Scientist: How does an antibody hold a surface that mixes flexible, charged lysines with aromatic rings and prolines? Charges are costly to pull out of water, and nonpolar groups need a close fit. That is the problem on this bacterial mRNA interferase toxin of the RelE/StbE family, from a type II toxin-antitoxin system.

The target sequence is: MKIFPTSAFKKSFKKLPKEIQKSAIGKDKLFRSDPYSPQIKTHKLKGKLSKFWSYSVSYEYRIVFEFINQQTVIYHDIGTHKVYK

The starting antibody Fv is: VH: EVQLVQSGAEVKKPGASVKVSCKASGYNLTDHMIHWVRQAPGQGLEWIGGIGAMPDVTKYRQKFQGRVTMTADTSTSTVYMELSSLRSEDTAVYYCARQSSSSSSGGGAGTLAVWGQGTLVTVSS VL: DVQVTQSPSSLSASVGDRVTITCRSSQSLLDDDGDTLLSWYLHKPGKAPQLLIYEVSNRASGVPDRFSGSGSGTDFTLTISSLQPEDFATYYCMQDLEEPVTFGQGTKVEIK

Here is the predicted structure of the unmutated complex.
Amino acid sequence: MKIFPTSAFKKSFKKLPKEIQKSAIGKDKLFRSDPYSPQIKTHKLKGKLSKFWSYSVSYEYRIVFEFINQQTVIYHDIGTHKVYK
Amino acid sequence: EVQLVQSGAEVKKPGASVKVSCKASGYNLTDHMIHWVRQAPGQGLEWIGGIGAMPDVTKYRQKFQGRVTMTADTSTSTVYMELSSLRSEDTAVYYCARQSSSSSSGGGAGTLAVWGQGTLVTVSS
Amino acid sequence: DVQVTQSPSSLSASVGDRVTITCRSSQSLLDDDGDTLLSWYLHKPGKAPQLLIYEVSNRASGVPDRFSGSGSGTDFTLTISSLQPEDFATYYCMQDLEEPVTFGQGTKVEIK
Repeated sequence: MKIFPTSAFKKSFKKLPKEIQKSAIGKDKLFRSDPYSPQIKTHKLKGKLSKFWSYSVSYEYRIVFEFINQQTVIYHDIGTHKVYK
Repeated sequence: EVQLVQSGAEVKKPGASVKVSCKASGYNLTDHMIHWVRQAPGQGLEWIGGIGAMPDVTKYRQKFQGRVTMTADTSTSTVYMELSSLRSEDTAVYYCARQSSSSSSGGGAGTLAVWGQGTLVTVSS
Repeated sequence: DVQVTQSPSSLSASVGDRVTITCRSSQSLLDDDGDTLLSWYLHKPGKAPQLLIYEVSNRASGVPDRFSGSGSGTDFTLTISSLQPEDFATYYCMQDLEEPVTFGQGTKVEIK
């Protein structure tokens, strides 16, 4: 699986608390091996965002991403509920 | 309405294979993993494995590794479970079930809220 | 593998009785998000299993409020506050924290 972070994702990641950054790295590793793991709660977003997906990093934090194809993913943003725009 | 409809009952001899289908409707097959669960007579529920169609992911319980193959056909919205080298202890009702997300079917992420009707597979000499 | 063990294996009860079923896991079912990945299912012969409770205590859509779940860590309980005729069935707990997904052995609730 190839994952391409956007500029927005990289900026948002740098602003996170260090413990959330560490959790994101761990969950990214889990996502690469099993996107369907119940521990990350991967799901498709609704409405205008329906081409986007989300998975949980920790309690309130999540990654918004897009499947380009079977092997390629774009990470669009990371943060709390505000990442849904 | 989200539905999973399975193929009909099968009778097989020991050593044969069986391929059970599970046709999904009311959603995009690629959005959820499909699990397979069986119940042998007088026994509890037993997880066999699961399949996701985007990305392609298969999960097999170790005891079935090497005998089970799960496939998905997104063009027909159908998943298949094939179990080979059948034994009498493989006699069971086989269910497909859709893995929930937190926003679907009124269940928590990872749970099995939508089930197929079951397929009886009988293995007898 | 994470094992989940139910008690009792079977019980006899009358309509209107309060029924309590326990489930114990071999390890904590708490994930990194603070969610506990334990669910309860109802199964009747000739029908598909039905999700009752998810994440310990949340009722699935359409499940009557006489069904409740509780517990934490490794110890969980399903309670039916007033048993109805349609509640005679086998009940299963399930964990999906780790592969393989595992079910309890089942608790058969029979009419007395």

Colleague: The structures and binding effects discussed here are computed predictions, not experimental findings. Numbering runs sequentially along each chain, and antibody residues are marked VH or VL. The starting Fv, our first parent sequence, has no reliable placement on the target, so its contacts are unknown.

Scientist: What happens with VH D31Y/P55T, in CDR-H1 and CDR-H2, plus VL D96Q in CDR-L3?

Colleague: The candidate underperforms in silico. It gives up two negative charges and a rigid proline, but its placement is also uncertain, so contacts cannot explain why.

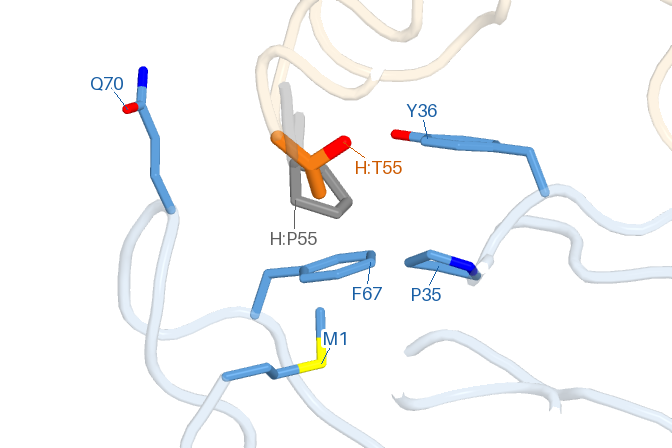
VH P55T is shown with target P35, Y36, F67 and Q70, with the old side chain gray, the new one orange and target residues blue. The close-ups each come from a single predicted structure, whose polar contacts are dashed; the text follows the consensus of the predictions, so the two can differ.

Scientist: And VH M54T in CDR-H2 with VL D35E in CDR-L1?

Colleague: That pair is inferior by the score. One side chain becomes shorter and more polar, the other longer with the same charge, and no dependable binding geometry emerges.

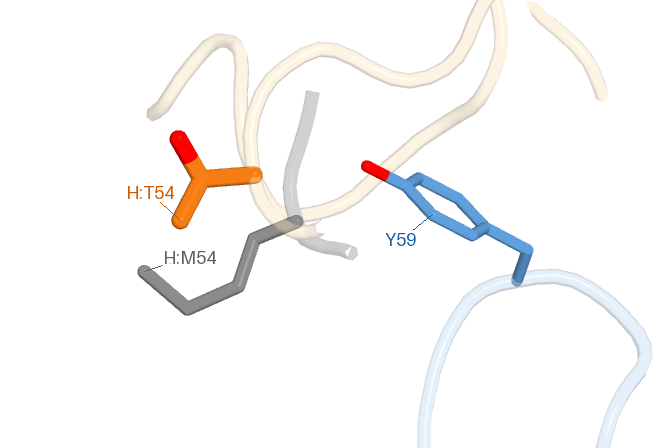
VH M54T is shown with target Y59, the parent overlaid on the candidate's pose.

Scientist: Suppose both substitutions sit in CDR-L1, as VL D33W/D35E.

Colleague: This underperforms the parent sequence too. With the docking unresolved, I cannot separate the bulky tryptophan's effect from the glutamate's.

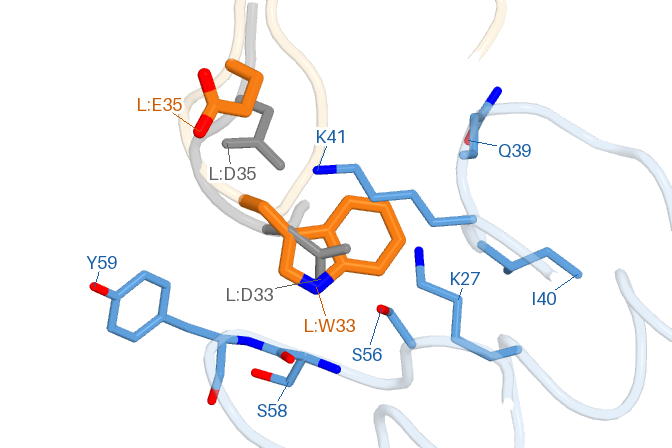
VL D33W/D35E is shown with target K27, K41, S56 and Y59.

Scientist: What about VL D33P alone?

Colleague: It is about level by the score, and the parent sequence stays. Proline removes a charge and restricts the backbone, but the Fv's position remains unclear.

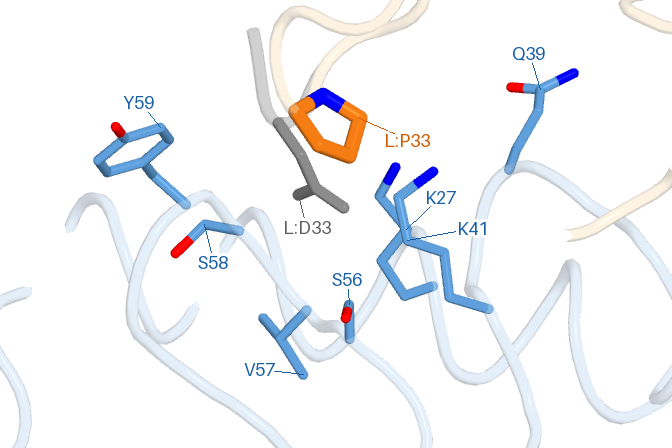
VL D33P is shown with target K27, K41, S56 and Y59.

Scientist: And VH P55E, exchanging the CDR-H2 proline for an acid?

Colleague: The result is inferior by the score. Again there are no trustworthy contacts to interpret.

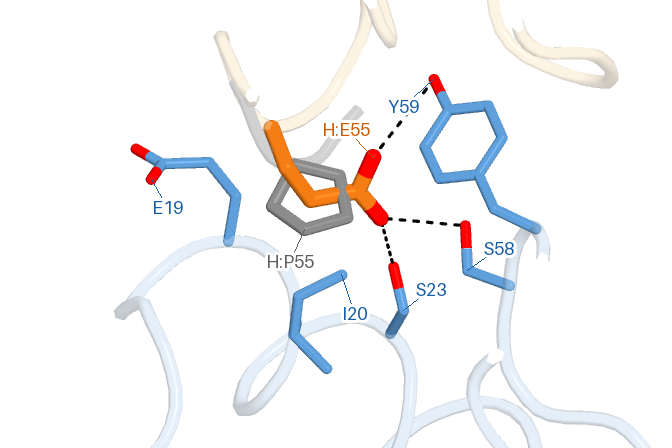
VH P55E is shown with target E19, I20, S23 and Y59, the parent overlaid on the candidate's pose.

Scientist: In the same loop, how does VH M54N/V57Y fare?

Colleague: It underperforms in silico. The amide and aromatic ring together leave the placement unsettled, and the start remains the parent sequence.

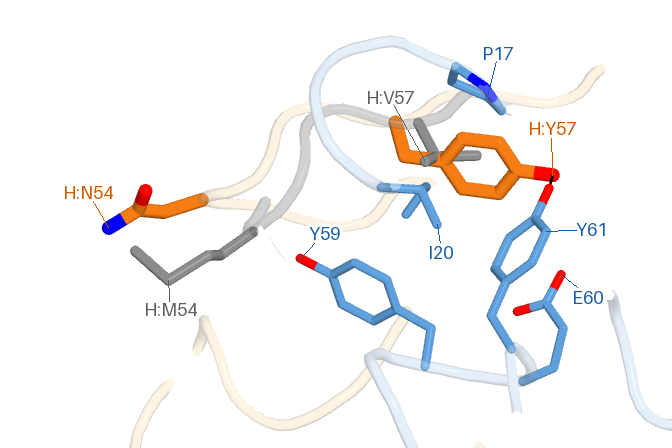
VH M54N/V57Y is shown with target P17, Y59, E60 and Y61, the parent overlaid on the candidate's pose.

Scientist: How about VH P55I/V57Y?

Colleague: The modelled interface improves greatly, and this becomes the parent sequence. The Fv now has a defined position. VH I55 rests against target P35, Y36, F67 and Q70, while VH Y57 covers target D34, P35 and Y36 and hydrogen-bonds to D34. Burying this largely nonpolar patch probably helps. Tyrosine was not sufficient alongside VH M54N, and isoleucine is not isolated here, so the credit belongs to the pair.

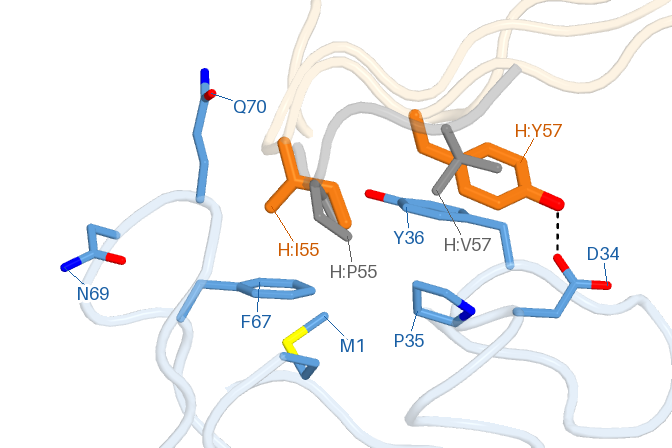
VH P55I/V57Y is shown with target D34, P35, Y36, F67 and Q70.

Scientist: VH G52 in CDR-H2 now grazes target Y36, and VH S104 in CDR-H3 grazes target K46. What does VH G52R/S104R do?

Colleague: It is far inferior by the score, and the defined placement is lost. Arginine may crowd the glycine's space, or repel the target lysine, or both.

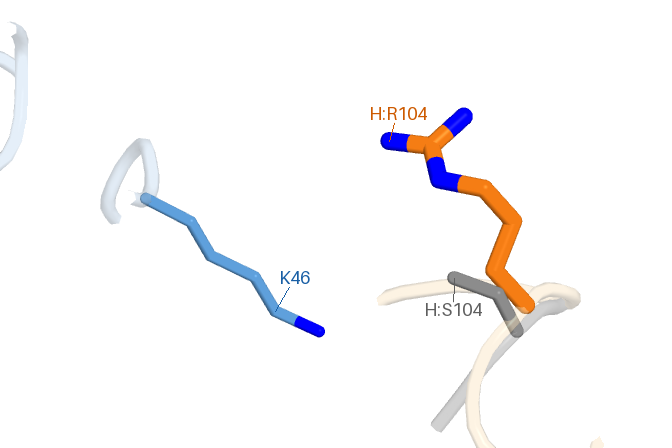
VH S104R is shown with target K46, the candidate overlaid on the parent's pose.

Scientist: Take VH S102L with VL D33R. What do the old residues touch?

Colleague: VH S102 in CDR-H3 has no consistent partner. VL D33 forms a salt bridge with target K41, hydrogen-bonds to target S56 and the Y59 backbone, and lies against Y59. The candidate underperforms by a wide margin in silico and has no reliable placement. Reversing a charge beside a lysine is a plausible cause, though the leucine may contribute.

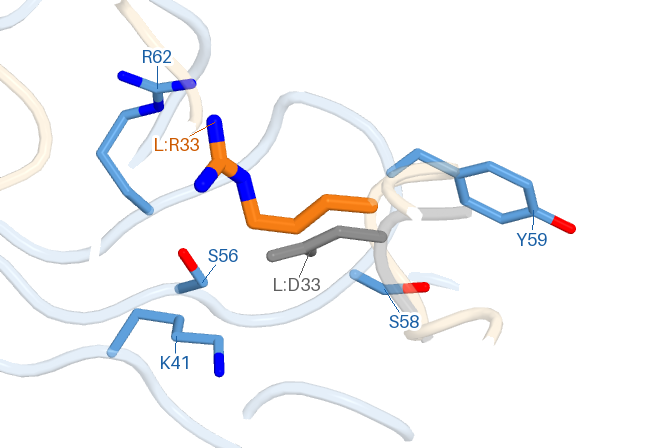
VL D33R is shown with target K41, S56, Y59 and R62.

Scientist: What about VH S101T with VL D31P/D96Q?

Colleague: VH S101 in CDR-H3 sits against target H43, VL D31 in CDR-L1 pairs with target K41, and VL D96 just reaches target P38. The modelled interface improves, and all three substitutions carry forward. VH T101 keeps the histidine contact, VL Q96 settles against P38, and VL P31 loses the salt bridge.

The Fv also shifts. VH Q99 gains a hydrogen bond to the target Y36 backbone, VL L37 meets P38, and VL D33 replaces VL D32 as the partner of target K27. Hydrogen bonds from VH D56 to target Q70 and VL D32 to target Y59 disappear. With so much rearranged, no single substitution can claim the gain.

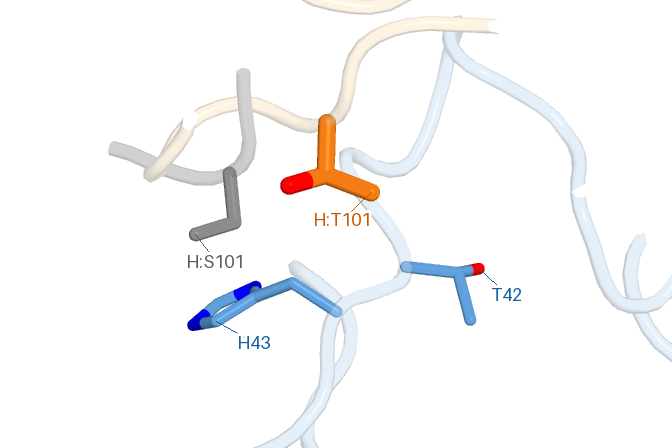
VH S101T is shown with target T42 and H43.

Scientist: And VH D31F/I55T with VL E99W?

Colleague: VH D31 makes a salt bridge with target K44, VH I55 touches target F67, Q70 and Q71, and VL E99 in CDR-L3 lies near the like-charged target D34. The modelled interface deteriorates, so the parent sequence stays. VH F31 lies against target K44 and W53, and VH T55 against target M1, P35 and F67. VL W99 hydrogen-bonds to D34 and touches target P38. Losing the salt bridge or the isoleucine may outweigh these additions.

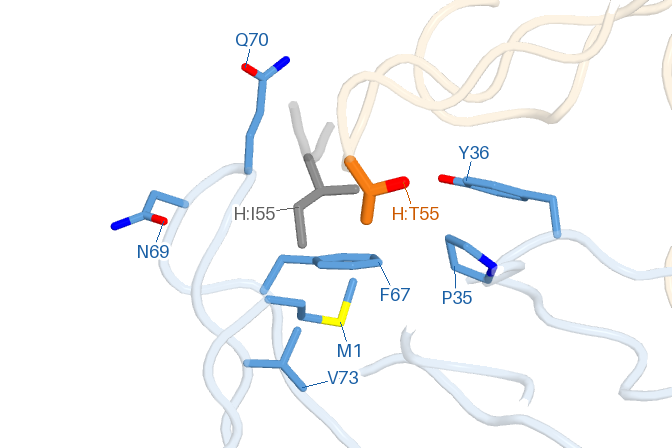
VH I55T is shown with target M1, P35, Y36, F67 and Q70.

Scientist: What if that isoleucine beside target F67, Q70 and Q71 changes alone, as VH I55D?

Colleague: It outperforms in silico and becomes the parent sequence. VH D55 contacts target Y36 and F67 and hydrogen-bonds to Y36, although VH Y57 loses its bond to target D34. The new bond may offset the cost of placing an acid among aromatic rings. Glutamate underperformed here, but it is longer and sat in the starting background.

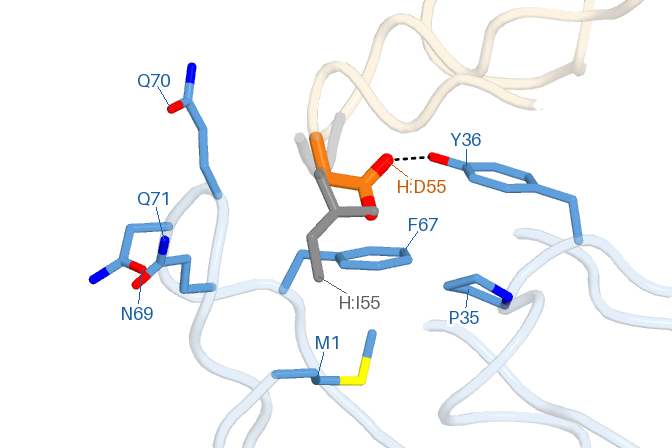
VH I55D is shown with target P35, Y36, F67 and Q70.

Scientist: Then consider VH D55I with VL V101Y. The aspartate has that bond to target Y36, while the CDR-L3 valine has no lasting contact.

Colleague: The combination is superior by the score, and both are kept. VH I55 meets target F67 and Q70, and VL Y101 reaches target P38. VH Y57 regains its hydrogen bond to target D34, which VH K59 now leans against. Since isoleucine alone ranks below aspartate, the tyrosine probably drives the gain, perhaps because aromatic rings fit well against proline.

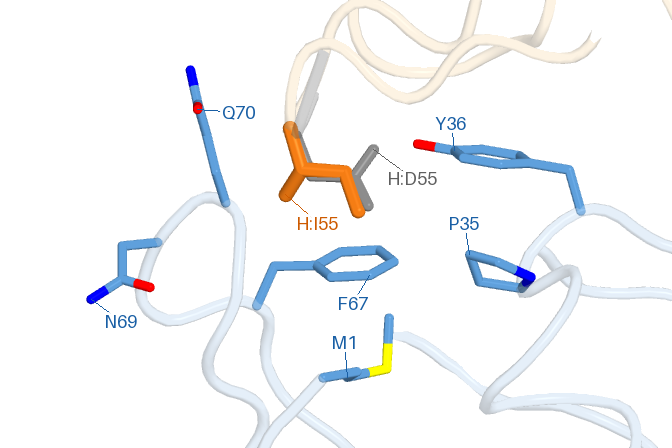
VH D55I is shown with target P35, Y36, F67 and Q70.

Scientist: VL P31 has no regular partner, and VL E99 is still near target D34. What comes of VL P31D/E99W?

Colleague: The modelled interface improves, giving a new parent sequence. VL D31 restores the salt bridge to target K41, and VL W99 lies against target P38. VH I55 adds contact with target P35 and Y36, while VH Y57 and VH Q99 lose hydrogen bonds to the target backbone. Charge pairing, relief of repulsion and ring packing could all help. The tryptophan also appeared in an inferior candidate, so its own share is uncertain.

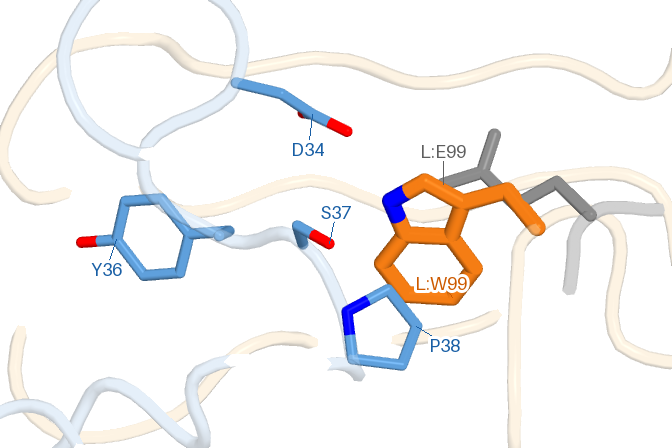
VL E99W is shown with target D34, Y36, S37 and P38, the parent overlaid on the candidate's pose.

Scientist: How does VH G52L/M54V with VL L97W compare?

Colleague: VH G52 skims target Y36, VH M54 lies against target W53 and F67, and VL L97 in CDR-L3 brushes target P38 and Q39. The modelled interface deteriorates sharply. VH L52 touches Y36 and W53, VH V54 keeps the methionine's partners, and VL W97 contacts Q39, with a backbone hydrogen bond. Elsewhere, VH I55 loses target Y36, VH D56 its bond to target Q70, and VH S103 its contact with target K46. Added bulk may displace the neighbours, but the contacts do not identify one cause.

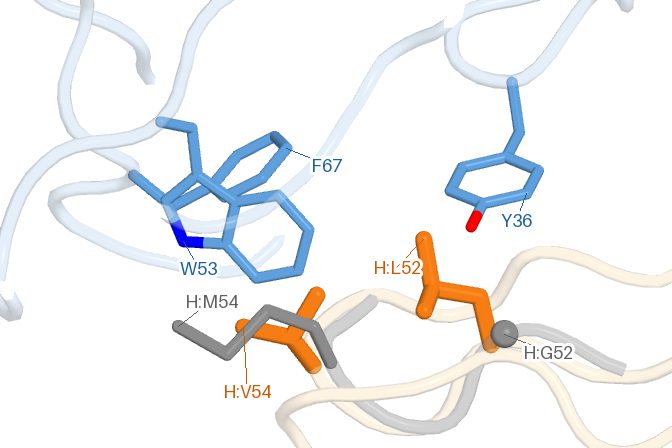
VH G52L/M54V is shown with target Y36, W53 and F67.

Scientist: Which sequence ranks highest overall?

Colleague: The candidate from VL P31D/E99W, which far outperforms the start in silico and has a confidently predicted interface. Its net differences from the start are VH P55I/V57Y/S101T and VL D96Q/E99W/V101Y.

Its sequence is: VH: EVQLVQSGAEVKKPGASVKVSCKASGYNLTDHMIHWVRQAPGQGLEWIGGIGAMIDYTKYRQKFQGRVTMTADTSTSTVYMELSSLRSEDTAVYYCARQSTSSSSGGGAGTLAVWGQGTLVTVSS VL: DVQVTQSPSSLSASVGDRVTITCRSSQSLLDDDGDTLLSWYLHKPGKAPQLLIYEVSNRASGVPDRFSGSGSGTDFTLTISSLQPEDFATYYCMQQLEWPYTFGQGTKVEIK

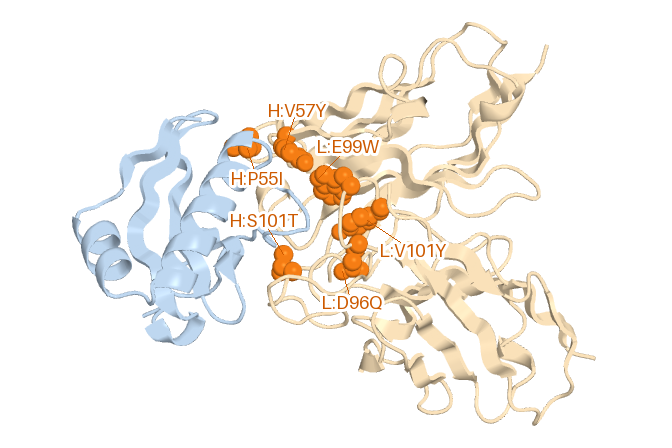
The whole final complex is shown with the target pale blue, the binder pale orange and side chains that differ from the start as orange spheres.

Scientist: So what does this target want from a binder?

Colleague: The predictions favor acids facing its lysines: VL D31, D33 and D35 around target K41, VL D32 at target K27, and VH D31 at target K44. They favor covering target P35, Y36, W53 and F67 with VH M33, M54, I55 and Y57, although VH position 55 also accepts a hydrogen-bonding aspartate. At the edge of that patch, VH Y57 and K59 engage target D34, and VH D56 bonds to target Q70. Aromatic VL W99 and Y101 suit target P38, while small VH T101 and S103 meet target H43 and K46.

The predictions disfavor candidates with bulk at VH G52, or with arginine facing target lysines from VL position 33 or VH position 104, though each of those warnings rests on combined substitutions.